Researcher: The target is a four-helix bundle copper-binding protein from Bacteroidota: MKNSAMIEACLACFAACEMCATECIKMISADHLRCIALCRDCAEICALCIKLEQRDSEFSHDVMQLCVESCTACAAECEKFAAHHDHCRECAEVCRKCASECQAA

The starting minibinder, 78 residues long, is: QSQQEVYDNFRQMVDDIYDRVQEIRRSGGRDDDDDEEVEQFYQLIKLVIEYMRDQGIPMSESLAEQLEELMRILEALI

Folding the sequences together gives this model.
Amino acid sequence: MKNSAMIEACLACFAACEMCATECIKMISADHLRCIALCRDCAEICALCIKLEQRDSEFSHDVMQLCVESCTACAAECEKFAAHHDHCRECAEVCRKCASECQAA
Amino acid sequence: QSQQEVYDNFRQMVDDIYDRVQEIRRSGGRDDDDDEEVEQFYQLIKLVIEYMRDQGIPMSESLAEQLEELMRILEALI
């Protein structure tokens, strides 16, 4: 699989962001609204990134750049809550890894 | 976190938001902080309702009626 490290990172990021968004929704606090929004957006962008890379799309590079931006923002937001919520800490770590892999690809 | 804990937290949140929204309405004036707070309440309630629906968590008739009223009020303020 071409760019397997990037693809694996995007898959992990998609899963972690979906889980983190769901867990944050269950906490029922306005403090987590930005985290929820960023996680949901990041998950969608990661999924798109995988799809376009597998298609050899002319837009794959542009979506990877967007993925770097969204994963970076998502990680920073999740880090605010990482001390008290494992799902936020884990999501931030996975998003940082994903941003790095998309940057290097 | 159990479904009962989610439900109890949601009921408490609805009560708190209702009180805060009534305070905003009574003041007659709104600033940028109030506008942002109202929007945050609206989005949070929508997300939790969506989650409860997706998980099949039933809602009592009284809570559903309170939510309909609260959503109507919030939409008017937005």

Which site are we considering?

Modeller: A largely hydrophobic patch of the target: Thr22, Ile25, Lys26, Ala30, Leu33, Ile36 and Arg40 in helices, with Ile28 and Ser29 in a loop. All structures and binding effects here are computed predictions, not measurements. The starting binder has no reliable placement on the target.

Researcher: Would p.Gln40Tyr/p.Glu50Gln, in the binder's second helix, hurt its grip?

Modeller: Yes, predicted binding weakens. The candidate adds an aromatic ring and removes a negative charge, but neither version docks convincingly, so contacts offer no explanation.

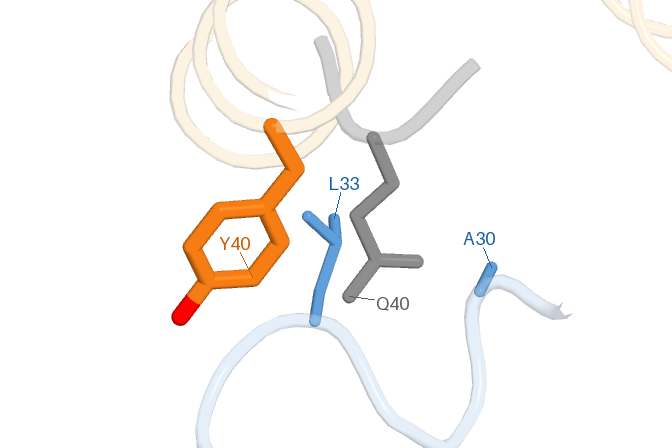
Binder p.Gln40Tyr near target Ala30 and Leu33, with the old side chain gray, the new one orange and target residues blue. Only one of the repeated predictions is pictured each time, with dashes for its possible hydrogen bonds; the discussion ignores those that don't recur across predictions.

Researcher: Assess whether p.Glu50Arg alone damages binding.

Modeller: It does; modelled binding suffers. The binder's position stays uncertain, so I can only suggest that reversing this charge is unwelcome. The starting design remains the parent sequence.

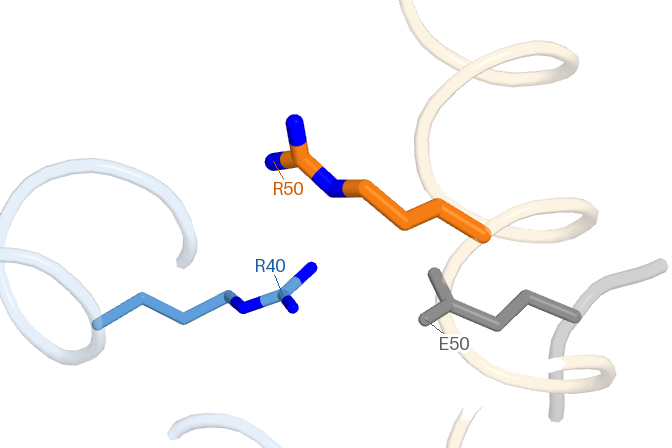
Binder p.Glu50Arg with target Arg40.

Researcher: Is it true that p.Met13His/p.Ile78Met would leave binding unaffected?

Modeller: No, predicted binding rises, and a credible pose appears. Binder His13, in the first helix, rests against target Ile28, while Met78, at the chain's end, makes no lasting contact. A ring suits that hydrophobic neighbour, but the two mutations cannot be credited separately. This becomes the parent sequence.

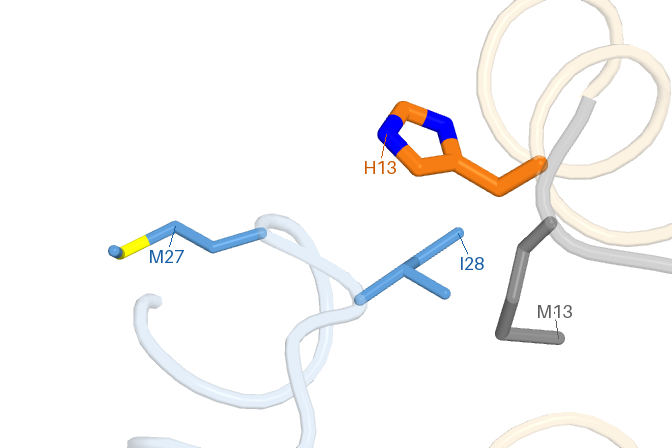
Binder p.Met13His with target Met27 and Ile28.

Researcher: Would p.Lys46Gln, in the second helix, weaken the interaction?

Modeller: No, it is expected to improve it, and it is kept. Neither side chain consistently touches the target, but neighbouring binder Leu47 gains a contact with target Ile25. Removing the charge may help the helix settle.

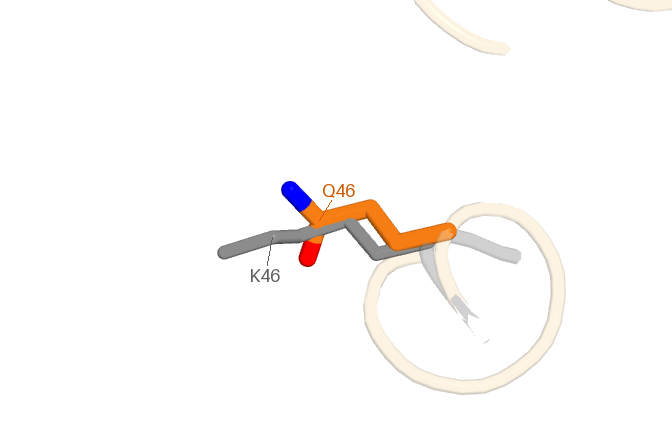
Binder p.Lys46Gln, with no target residue close enough to draw.

Researcher: Assess p.Gln43Phe/p.Leu47Ala for damage to binding.

Modeller: The predicted damage is severe, and the pose becomes unreliable. In the parent sequence, Gln43 lies against target Leu33, and Leu47 against target Ile25 and Ile36. Alanine probably cannot reach both isoleucines, though the bulky phenylalanine may also interfere.

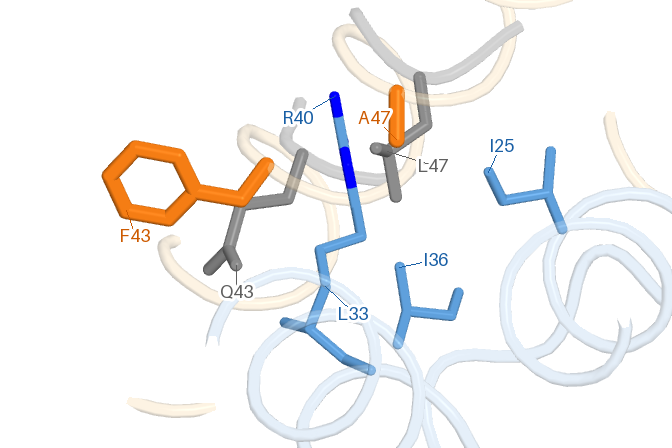
Binder p.Gln43Phe/p.Leu47Ala with target Ile25, Leu33, Ile36 and Arg40.

Researcher: Would binding be unaffected by p.His13Ile/p.Leu44Val/p.Tyr51His?

Modeller: No, modelled binding drops sharply, leaving no dependable pose. Besides His13's contact with target Ile28, this disturbs Leu44, which covers target Ile28, Ser29, Ala30 and Leu33, and Tyr51, which meets target Thr22, Ile25 and Lys26. Valine is shorter than leucine and histidine smaller than tyrosine, so lost coverage is a plausible cause.

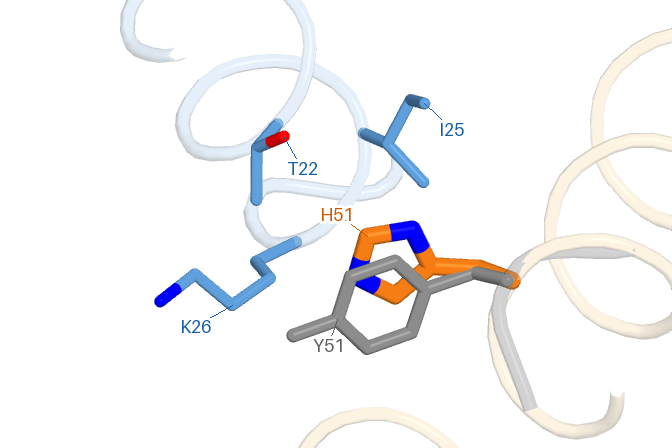
Binder p.Tyr51His, laid onto the earlier pose, with target Thr22, Ile25 and Lys26.

Researcher: Would p.Leu44Gln/p.Leu47Arg/p.Tyr51His hurt the grip?

Modeller: Yes, greatly, according to the prediction, which no longer settles on a placement. Both leucines face hydrophobic target side chains, where burying an amide or a charge is likely costly. The histidine's share is unknown.

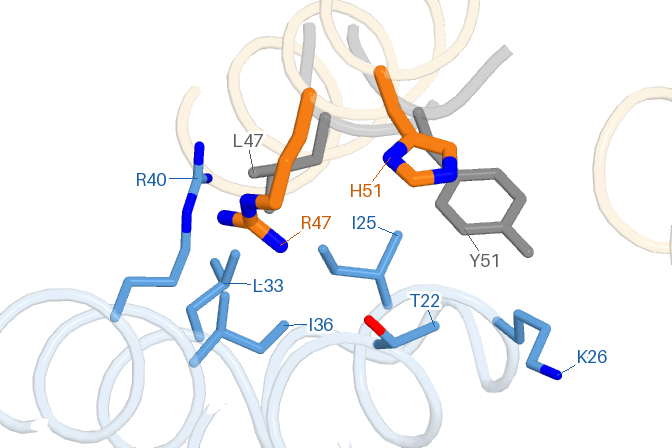
Binder p.Leu47Arg/p.Tyr51His, laid onto the earlier pose, with target Thr22, Ile25, Lys26, Leu33, Ile36 and Arg40.

Researcher: Assess whether p.Gln40Leu/p.Leu44Gln/p.Glu50Phe harms binding.

Modeller: It does; predicted binding suffers badly and docking becomes uncertain. In the parent sequence, Gln40 touches target Ala30 and Leu33, and Glu50 forms a salt bridge with target Arg40. Phenylalanine cannot make that bridge, and position 44 turns polar again. The bridge also suggests why arginine at 50 was unwelcome earlier.

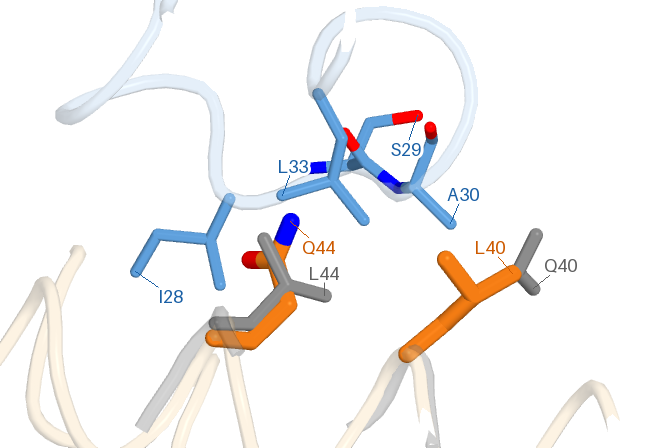
Binder p.Gln40Leu/p.Leu44Gln, laid onto the earlier pose, with target Ile28, Ser29, Ala30 and Leu33.

Researcher: Is it true that p.Leu44Val/p.Leu47Asp makes no difference?

Modeller: No, computed binding falls steeply, with no trustworthy pose. Valine shortens the reach toward the target's loop, and aspartate puts a charge where leucine met two isoleucines. Either could be responsible.

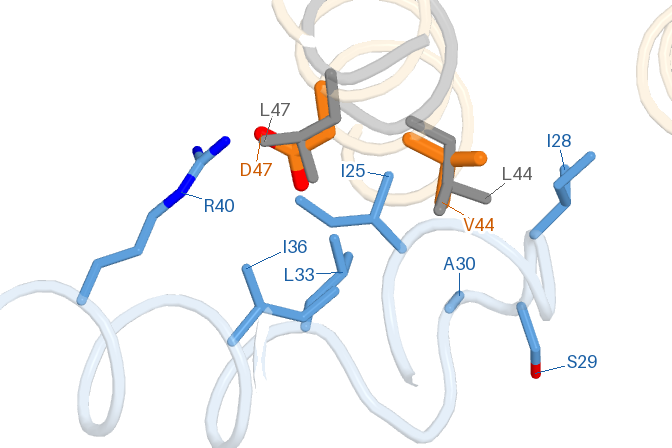
Binder p.Leu44Val/p.Leu47Asp with target Ile25, Ile28, Ser29, Ala30, Leu33, Ile36 and Arg40.

Researcher: Would p.Gln40Val/p.Tyr51Trp loosen the binder's hold?

Modeller: Yes, the predicted loss is large and the placement doubtful. Tryptophan may not fit where tyrosine lies along target Thr22, Ile25 and Lys26. Valine, branched and less suited to helices, may also replace Gln40 poorly beside target Ala30 and Leu33.

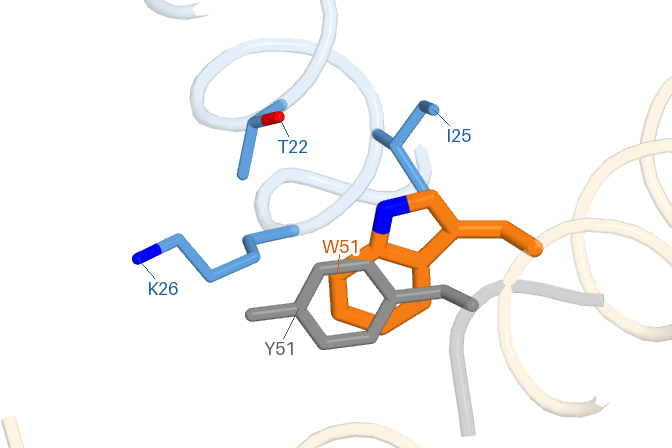
Binder p.Tyr51Trp with target Thr22, Ile25 and Lys26.

Researcher: Assess the effect of p.Leu44Phe/p.Leu47Ser.

Modeller: Modelled binding suffers heavily, again without a reliable pose. Phenylalanine keeps position 44 hydrophobic but changes its shape, while small, polar serine probably leaves target Ile25 and Ile36 uncovered. The parent sequence keeps both leucines.

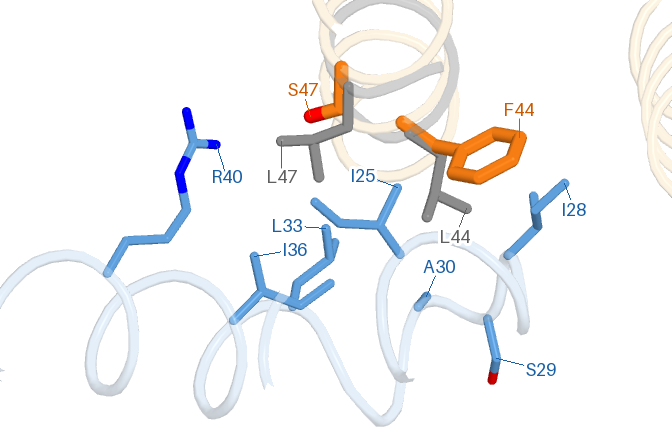
Binder p.Leu44Phe/p.Leu47Ser, laid onto the earlier pose, with target Ile25, Ile28, Ser29, Ala30, Leu33, Ile36 and Arg40.

Researcher: Would p.Asp19Pro/p.Asp35Ser, in the first and second helices respectively, leave binding unchanged?

Modeller: No, predicted binding rises greatly, making this the parent sequence. Neither position holds a contact with the target before or after. Binder Asn9 even loses its hydrogen bond to target Lys26's backbone, and binder Phe10 loses touch with the same lysine. Two negative charges go, and proline may bend the first helix, but the contacts do not explain the gain.

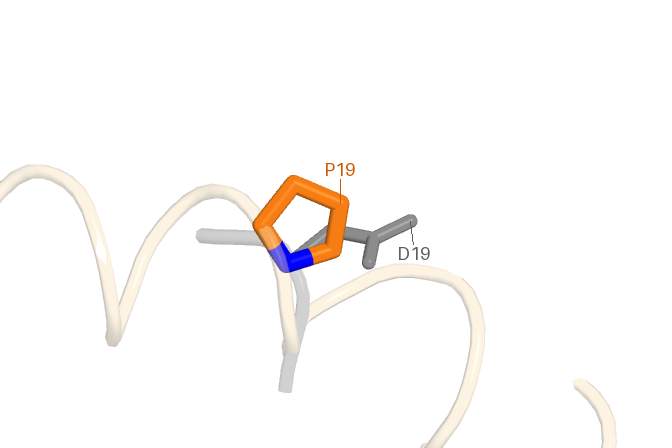
Binder p.Asp19Pro, with the old binder laid onto the new pose and no target residue close enough to draw.

Researcher: Would p.Ser2Glu/p.His13Asp/p.Gln40Arg hurt binding?

Modeller: Yes, it is expected to weaken sharply, and the pose is no longer credible. Ser2, near the chain's start, has no lasting contact to lose. Aspartate puts a charge beside target Ile28 and arginine puts one beside target Ala30 and Leu33, either of which may be unsuitable.

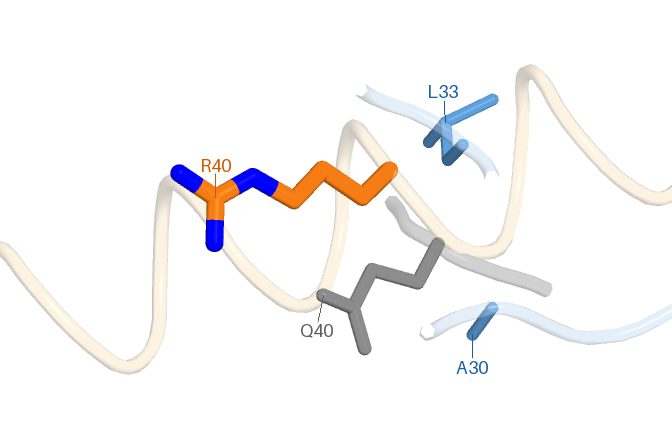
Binder p.Gln40Arg with target Ala30 and Leu33.

Researcher: Assess whether p.Glu39Arg/p.Phe41Ala/p.Met52Leu damages binding.

Modeller: It doesn't; predicted binding improves, and all three are carried forward. These second-helix positions stay clear of steady target contact in both versions. The benefit may come through the binder's own packing or charge.

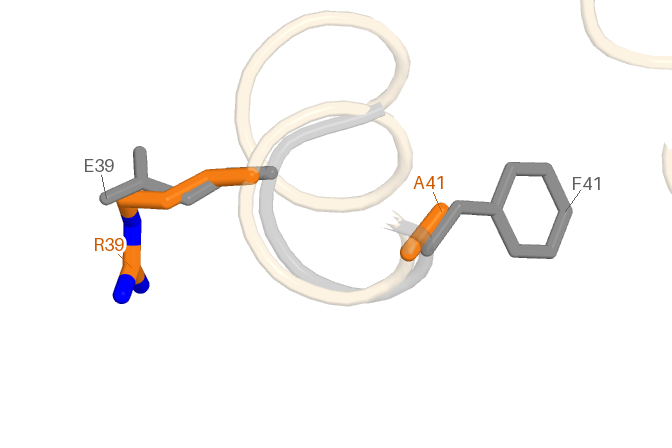
Binder p.Glu39Arg/p.Phe41Ala, with no target residue close enough to draw.

Researcher: Is it true that p.Gln40Glu/p.Ala76Gly would leave binding unaffected?

Modeller: Yes, essentially unaffected in the prediction, so the parent sequence stands. Glutamate, shaped much like glutamine, keeps the contact with target Leu33 but not Ala30. Position 76, in the third helix, engages the target with neither residue.

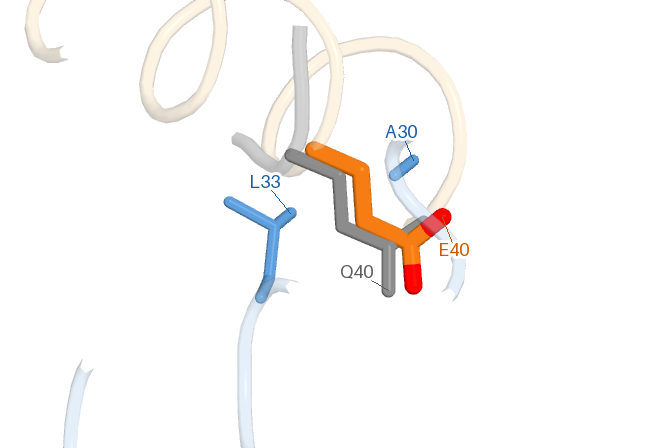
Binder p.Gln40Glu with target Ala30 and Leu33.

Researcher: Would p.Phe10Tyr/p.Glu50Asp weaken the grip?

Modeller: Yes, modelled binding falls a long way. First-helix Tyr10 still meets target Ile28, as phenylalanine does, but Asp50 loses the salt bridge to target Arg40. Aspartate has the same charge and is one carbon shorter, so reach probably matters, although tyrosine's hydroxyl could contribute.

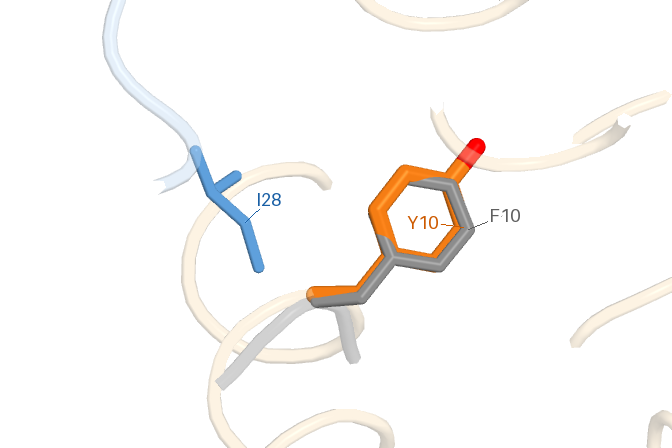
Binder p.Phe10Tyr with target Ile28.

Researcher: Which design is best overall?

Modeller: The one carrying p.Met13His/p.Asp19Pro/p.Asp35Ser/p.Glu39Arg/p.Phe41Ala/p.Lys46Gln/p.Met52Leu/p.Ile78Met. It has a confidently modelled interface and far better predicted binding than the start: QSQQEVYDNFRQHVDDIYPRVQEIRRSGGRDDDDSEEVRQAYQLIQLVIEYLRDQGIPMSESLAEQLEELMRILEALM

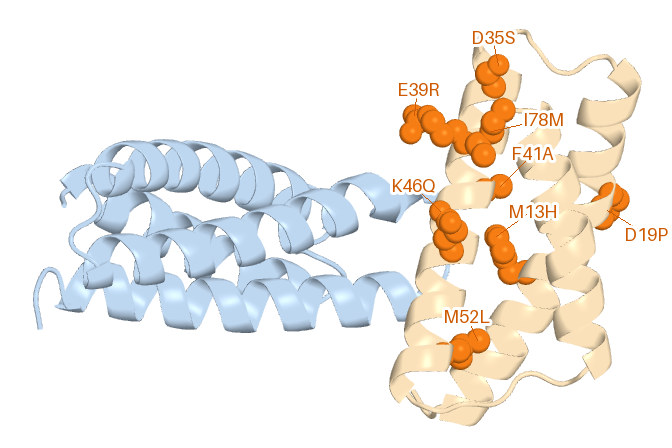
The final complex, with the target pale blue, the binder pale orange and side chains that differ from the start as orange spheres.

Researcher: What does this target want from a binder?

Modeller: The predictions favor a hydrophobic face on the binder's second helix: Leu44 against target Ile28, Ser29 and Leu33, Leu47 against target Ile25 and Ile36, and Tyr51 along target Thr22, Ile25 and Lys26. Beside these, binder Gln40 and Gln43 flank target Leu33, and Glu50 supplies a negative charge with enough reach for target Arg40. From the first helix, the rings of Phe10 and His13 cover target Ile28, and Val6 meets target Lys26.

They disfavor candidates that shrink the leucines or make them polar, resize Tyr51, put aspartate at 13, or shorten or remove the acidic side chain at 50. Glutamate appears tolerated at binder position 40. Most of these mutations come in groups, so individual preferences are inferences. Positions outside the interface also deserve attention, since His13 is the only retained mutation that steadily touches the target.